# Tuning a nanobody against a NIPSNAP protein

The target is a NIPSNAP family protein from the Terrabacteria group, possibly a single domain of it. The binding site spans several helices and the strands beside them, mixing aromatic, aliphatic and charged side chains.

Target sequence: MLYELRVYEILPGRMPAMLARLERASEVFRQHGFDIAGVWTEVVDGNPRLIYINVYESLEAQQRQWEAFAQDPAWAAIEADSEEDGPIVAGVTSTFMDPAYFSPLK

Starting nanobody: QVQLVESGGGLVQAGGSLRLSCAASRSLAGYYLVGWYRQAPGKQRELVADITIGGRTNYADSVKGRFTIARDNAKNTAYLQMNSLKPEDTAVYYCNAEDPLAPKASLWGQGTQVTVSS

The two are predicted to dock like this:
Amino acid sequence: MLYELRVYEILPGRMPAMLARLERASEVFRQHGFDIAGVWTEVVDGNPRLIYINVYESLEAQQRQWEAFAQDPAWAAIEADSEEDGPIVAGVTSTFMDPAYFSPLK
Amino acid sequence: QVQLVESGGGLVQAGGSLRLSCAASRSLAGYYLVGWYRQAPGKQRELVADITIGGRTNYADSVKGRFTIARDNAKNTAYLQMNSLKPEDTAVYYCNAEDPLAPKASLWGQGTQVTVSS
Repeated sequence: MLYELRVYEILPGRMPAMLARLERASEVFRQHGFDIAGVWTEVVDGNPRLIYINVYESLEAQQRQWEAFAQDPAWAAIEADSEEDGPIVAGVTSTFMDPAYFSPLK
Repeated sequence: QVQLVESGGGLVQAGGSLRLSCAASRSLAGYYLVGWYRQAPGKQRELVADITIGGRTNYADSVKGRFTIARDNAKNTAYLQMNSLKPEDTAVYYCNAEDPLAPKASLWGQGTQVTVSS
């Protein structure tokens, strides 16, 4: 399995909005075959971050799933609604990871 | 981390063509919108063209009909084909990628210089 770590730098005070956005988006993600291994939050020195890990069968699957998701009007509606009170995210990174041979997630 | 690296810039005569490439270090597909911006000396950075992961394109009026943006997710690369170049196209060109859950938080390349001589 291929794993993708996504880390979102959240603007101060905006974590509840990000969690609400992701909760709504998770149904659309599931409809497009996304498998989320977990969703976490952390705060370091007042800098909130949201972290989640996607699981894919391959890079080709990851590409197809994102292409389908991007065309779904349900996502466009969620994005528009959640940005009404201003921006939520200051930055995002993505890192692809392979499991170690002893990892419980392979 | 996913990084963007631009290439293909250089010096070209007016009327000529260049093809810019923006290579992502892993997958570009997790980025809903990929675009090219340019910044001439003393000017603000401006959008040139963008393309969604689904292939919908948008162009600045100043480049319509001359520039074509393309995206090849299998090769993790976006392209800007620039034809009929004019001196006013001279700028540093930057590749940009937007996350679908963070549409205003962008990943930027370091830029590639394009110089069009008359």

Numbering runs sequentially along each chain, without an antibody scheme. Every structure and outcome here is computed, and none is measured in an assay. Each step mutates the best design so far, called the parent, and is compared with it.

## Step 1: Ile53 to Arg, Gly54 to Leu

What happens with arginine in place of Ile53 and leucine in place of Gly54?

Prediction: The pair comes out behind. In the parent, CDR2's Ile53 rests against target Trp66, Glu67 and Ala70, while Gly54 grazes target Gln71. The variant has no reliable pose, so neither mutation can be singled out.

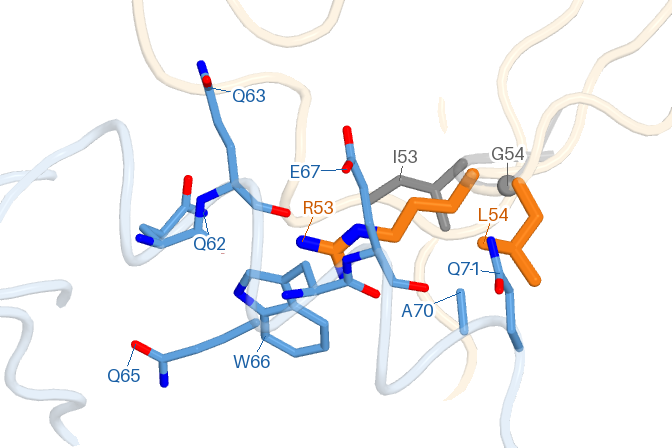
Arg53 and Leu54 overlaid on the parent's pose near target Trp66, Glu67 and Gln71, with old side chains gray, new ones orange and target residues blue. These views use one predicted model apiece and draw its polar contacts as dashes; the discussion ignores those that don't recur across predictions.

## Step 2: Asp99 to Tyr, Pro100 to Leu

How does CDR3 take tyrosine in place of Asp99 and leucine in place of Pro100?

Prediction: This variant falls behind, with no dependable pose. Asp99 forms a salt bridge with target Arg6 and a hydrogen bond with target Tyr8, while Pro100 lies against target Trp66 and Phe69. Losing either the charge or proline's rigidity could matter.

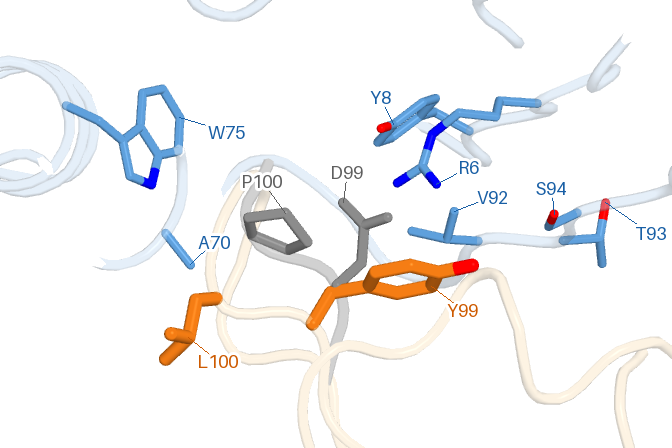
Tyr99 and Leu100 near target Arg6, Tyr8 and Trp75.

## Step 3: Arg26 to Lys

Does lysine in place of Arg26 make a difference?

Prediction: Lysine comes out ahead and joins the parent. This CDR1 position keeps its charge but trades contact with target Phe96 for target Thr93, a shift that does not clearly explain the gain.

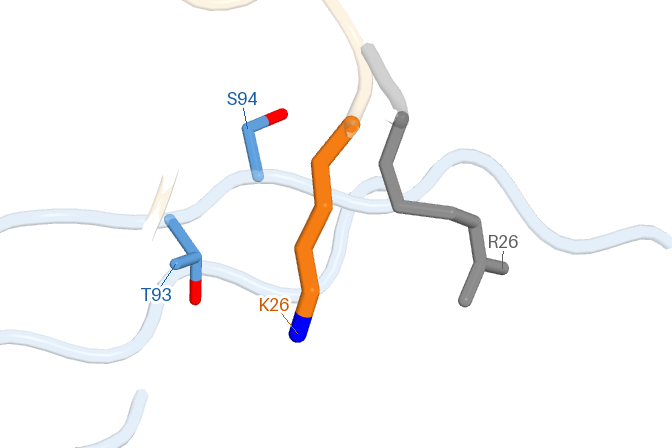
Lys26 near target Thr93 and Ser94, with the old binder overlaid on the new pose.

## Step 4: Lys104 to Arg

What about arginine in place of Lys104, in CDR3?

Prediction: The two finish about level, and lysine stays. Its salt bridge with target Glu83 gives way to packing against target Pro87, and binder Pro100 and Leu101 lose some contacts, at no evident cost.

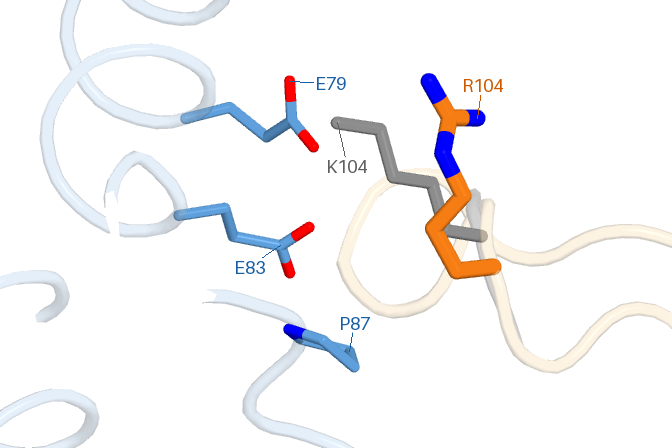
Arg104 with target Glu79, Glu83 and Pro87.

## Step 5: Leu101 to His

How does histidine fare in place of Leu101?

Prediction: It lands behind the parent. Leucine reaches from CDR3 into an aromatic pocket lined by target Tyr8, Phe29, Tyr52, Trp66, Phe69 and Trp75. Histidine yields no trustworthy pose, plausibly because its polar ring is costly to bury.

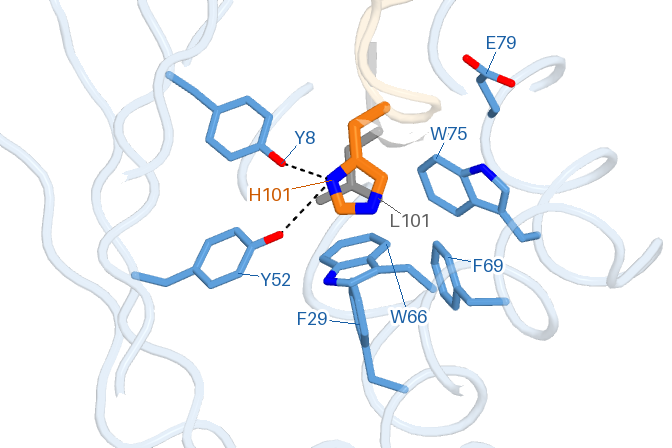
His101 among target Tyr8, Phe29, Tyr52 and Trp75.

## Step 6: Leu101 to Phe

And phenylalanine in place of Leu101?

Prediction: It comes out far ahead and is carried forward. Phenylalanine keeps most of leucine's aromatic neighbors and the backbone hydrogen bond to target Arg21, while adding packing against target Met18, Arg21, Leu22 and Ala25. A larger nonpolar side chain seems to fill the pocket more completely.

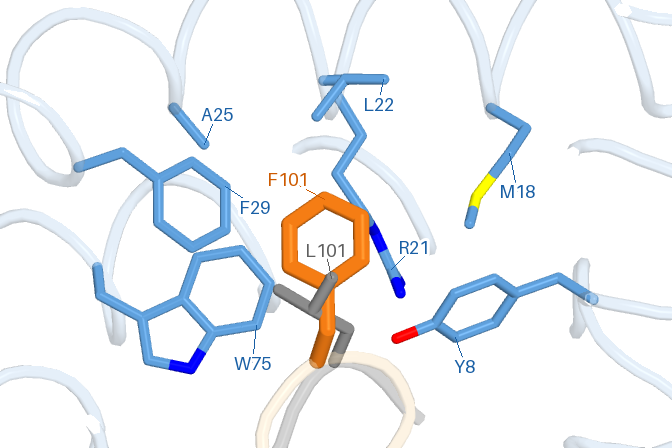
Phe101 among target Tyr8, Met18, Leu22, Ala25 and Phe29.

## Step 7: Gly54 to Arg, Asp99 to Asn

What follows from arginine in place of Gly54 and asparagine in place of Asp99?

Prediction: The design drops far behind, and its pose is uncertain. Gly54's backbone hydrogen-bonds to target Glu67, where a long side chain might intrude. Asparagine resembles aspartate but lacks the charge to pair with target Arg6. Either could be responsible.

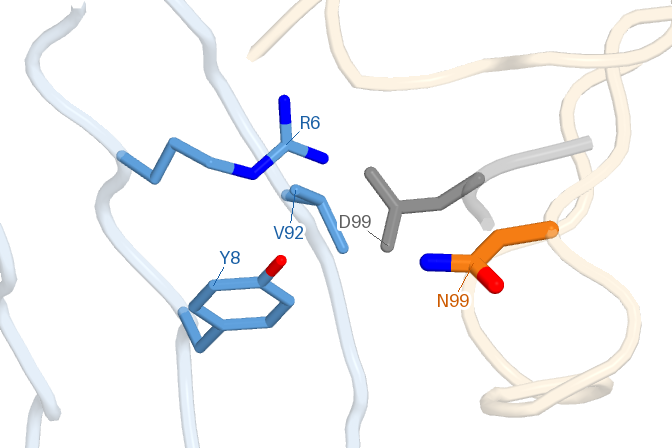
Asn99 overlaid on the parent's pose by target Arg6, Tyr8 and Val92.

## Step 8: Ala102 to Ile

What does isoleucine do in place of Ala102?

Prediction: It leaves the design far behind, without a credible pose. This CDR3 alanine tucks against target Tyr8 and Val89, probably in too tight a space for a branched side chain.

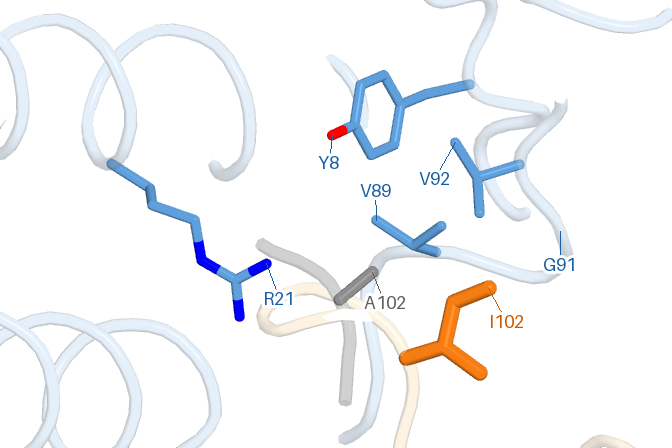
Ile102 near target Tyr8, Arg21 and Val89.

## Step 9: Asp99 to Met

How does methionine perform in place of Asp99?

Prediction: The variant trails by a wide margin and cannot be placed reliably. Methionine might pack against target Tyr8 and Val92 as aspartate does, but it cannot supply the salt bridge to target Arg6.

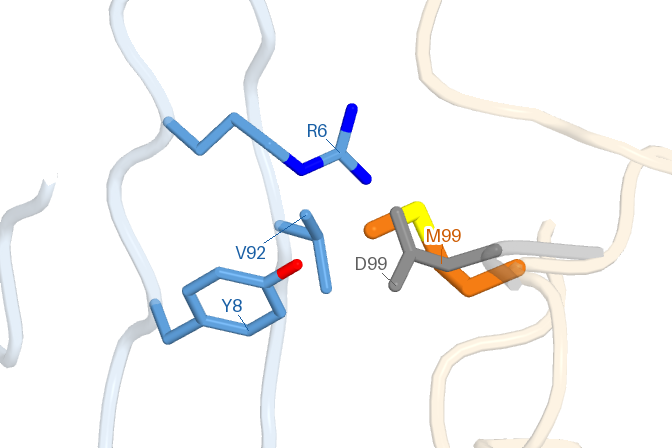
Met99 overlaid on the parent's pose by target Arg6, Tyr8 and Val92.

## Step 10: Arg56 to Asn

Does asparagine in place of Arg56 change things?

Prediction: The result is roughly a tie, so arginine remains. Its salt bridge from CDR2 to target Glu67 becomes a hydrogen bond, and its hydrogen bond to target Gln71 disappears. Charge appears optional here.

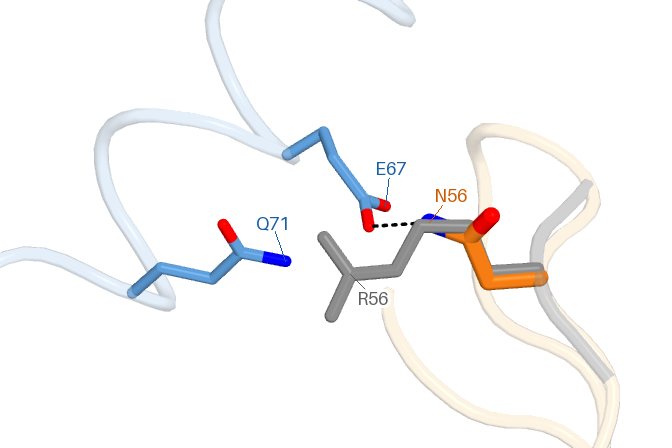
Asn56 with target Glu67 and Gln71.

## Step 11: Asp99 to Gly

What if glycine stands in place of Asp99?

Prediction: Glycine ends up far behind, with no settled pose. It removes the side chain that engages target Arg6 and Tyr8. Since both a longer residue and a smaller one lose, aspartate's own chemistry likely matters.

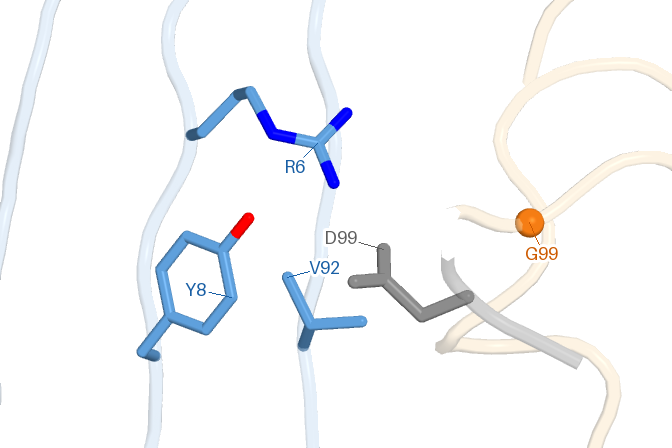
Gly99 overlaid on the parent's pose by target Arg6, Tyr8 and Val92.

## Step 12: Ile53 to Met

Where does methionine in place of Ile53 leave the design?

Prediction: It stays about even, and isoleucine is retained. Methionine still meets target Gln63 and Trp66 but leaves Glu67, and binder Ala29 loses its backbone hydrogen bond to target Gln62. This patch seems to accept either hydrophobic shape.

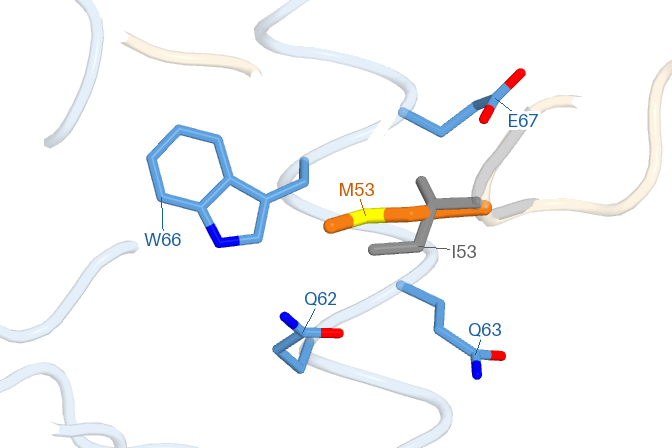
Met53 near target Gln62, Gln63, Trp66 and Glu67.

## Step 13: Ala29 to Gly, Lys104 to Arg

What comes of glycine in place of Ala29 with arginine in place of Lys104?

Prediction: Together they move ahead and are both kept. In CDR1, Gly29 preserves the backbone hydrogen bond to target Gln62 but gives up touching target Phe96. Where lysine formed salt bridges with target Glu79 and Glu83, Arg104 packs against both and bridges to Glu79. Arginine alone was neutral in an earlier parent, but glycine is never tried alone, so the credit stays with the pair.

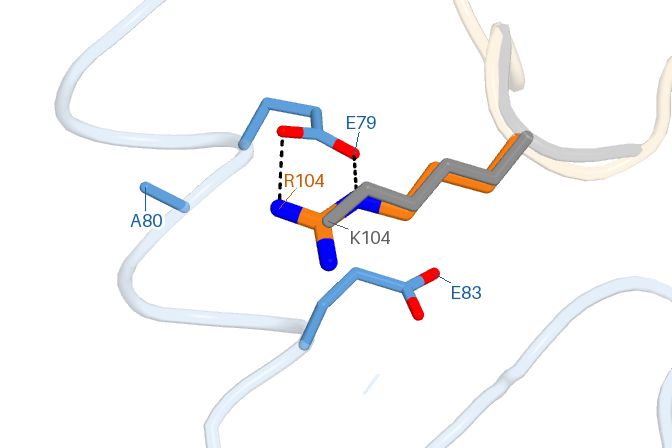
Arg104 beside target Glu79, Ala80 and Glu83.

## Step 14: Arg104 to Asp

What is the effect of aspartate in place of Arg104?

Prediction: The charge reversal comes out behind. Aspartate finds a salt bridge with target Arg21 and hydrogen bonds to the target backbone at Ile88 and Val89. However, it sits near the negative target Glu79 and Glu83, and binder Asp99 stops packing against target Tyr8. Repulsion probably outweighs the new bonds.

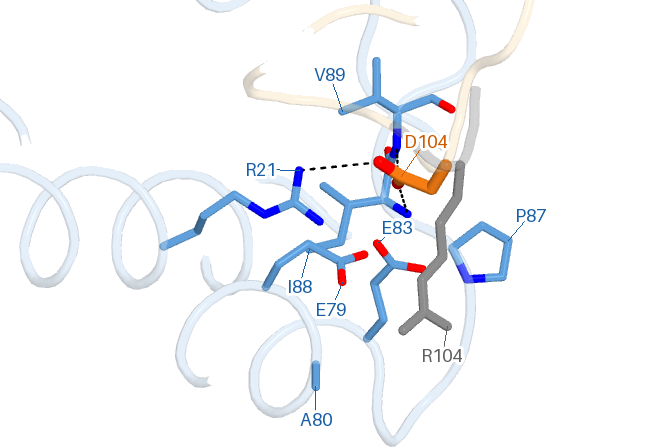
Asp104 among target Arg21, Glu79, Glu83 and Val89.

## Step 15: Lys26 to Arg

What happens on restoring arginine in place of Lys26?

Prediction: Little changes, and lysine stays. It only brushes target Thr93, and arginine makes no lasting contact. The gain in step 3 may therefore have depended on that earlier parent.

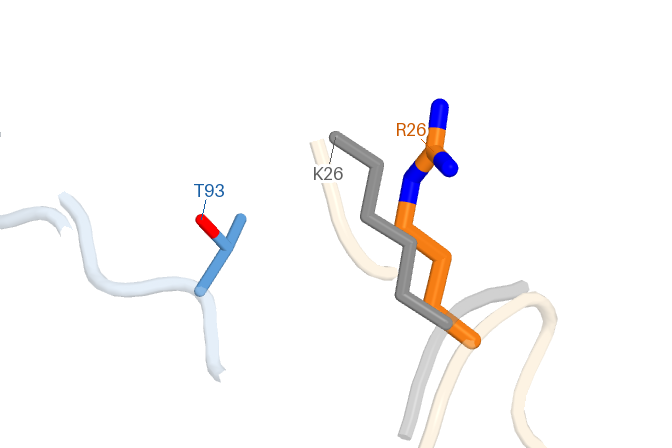
Arg26 near target Thr93.

## Step 16: Thr52 to Ile, Ala102 to Val

How do isoleucine in place of Thr52 and valine in place of Ala102 fare?

Prediction: They finish far behind, lacking a reliable pose. Isoleucine cannot make the hydrogen bond from CDR2's Thr52 to target Glu67, and valine may crowd target Tyr8 and Val89, as suspected in step 8. Their effects cannot be separated.

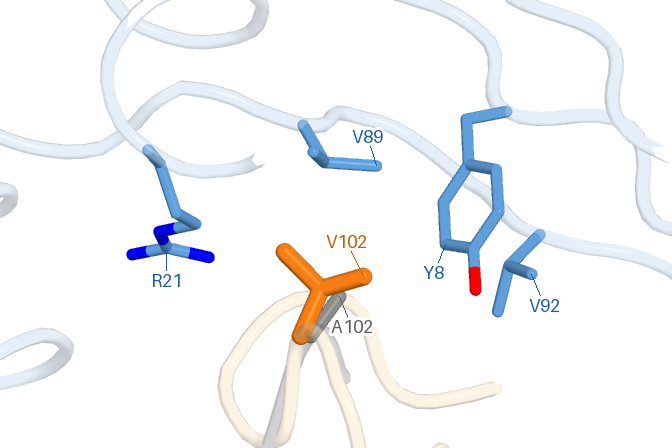
Val102 near target Tyr8, Arg21 and Val89.

## Step 17: Pro100 to Gly

What does glycine in place of Pro100 bring?

Prediction: The design falls far behind, and no convincing pose emerges. Proline sits against target Trp66, and its backbone hydrogen-bonds to target Trp75. Its ring may also hold CDR3 in shape, which flexible glycine would not.

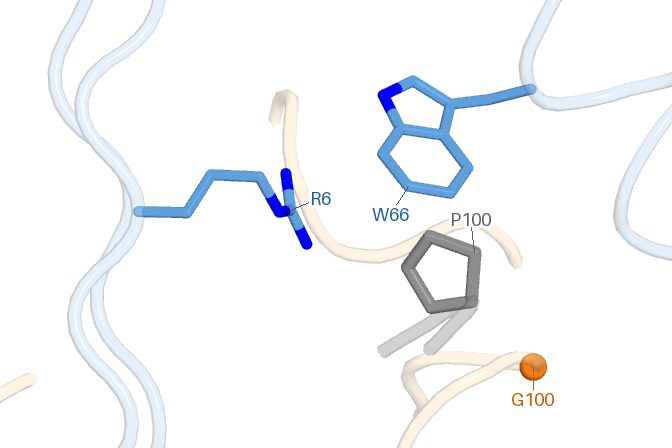
Gly100 overlaid on the parent's pose near target Arg6 and Trp66.

## Step 18: Lys26 to Arg, Ser27 to Val

What about arginine in place of Lys26 with valine in place of Ser27?

Prediction: The pair draws about level and is not adopted. Arg26 merely skims target Thr95, while Val27 packs against target Phe96, which serine only grazed. Closer contact at this edge brings no clear benefit.

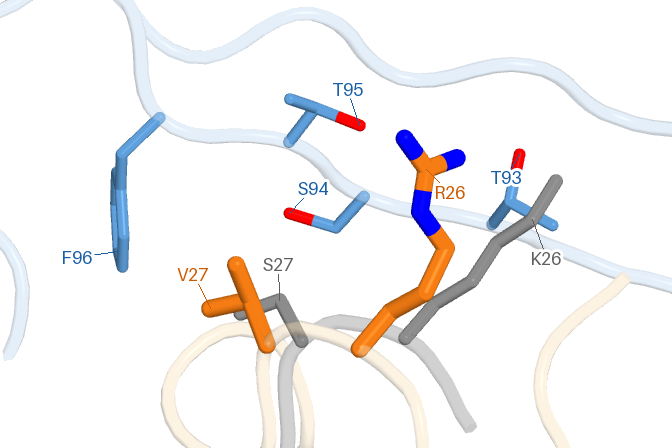
Arg26 and Val27 near target Thr93, Ser94, Thr95 and Phe96.

## What this target wants from a binder

The best design comes from step 13 and carries Lys26, Gly29, Phe101 and Arg104. It comes out far ahead of the starting nanobody in the prediction, with a confidently modelled interface.

Final sequence: QVQLVESGGGLVQAGGSLRLSCAASKSLGGYYLVGWYRQAPGKQRELVADITIGGRTNYADSVKGRFTIARDNAKNTAYLQMNSLKPEDTAVYYCNAEDPFAPRASLWGQGTQVTVSS

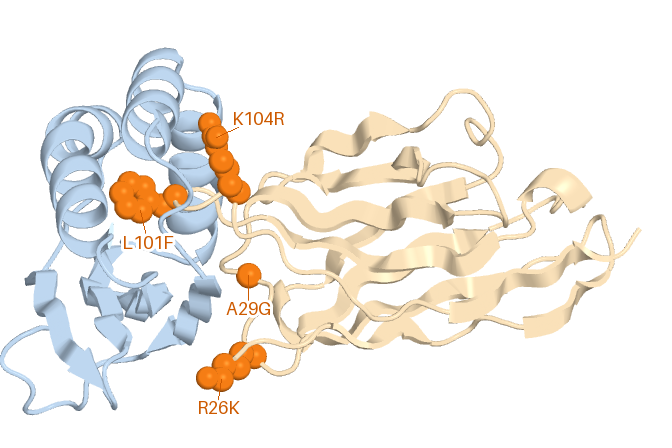
The final complex, with the target pale blue, the binder pale orange and side chains that differ from the start as orange spheres.

The predictions favor an interface centered on CDR3. They call for a large nonpolar ring at binder position 101 to fill the target's aromatic pocket, aspartate at 99 facing target Arg6 and Tyr8, proline at 100, and a small alanine at 102. A positive side chain at 104 suits target Glu79 and Glu83.

In CDR2, binder Thr52 and Gly54 hydrogen-bond to target Glu67, though neither is tested alone. Position 53 accepts isoleucine or methionine, and 56 accepts arginine or asparagine. CDR1 makes backbone hydrogen bonds to target Gln62 and Arg6, while its positions 26 and 27 appear tolerant.

The predictions disfavor a polar ring at binder position 101, removing the charge at 99, flexibility at 100, branched bulk at 102 and a negative charge at 104.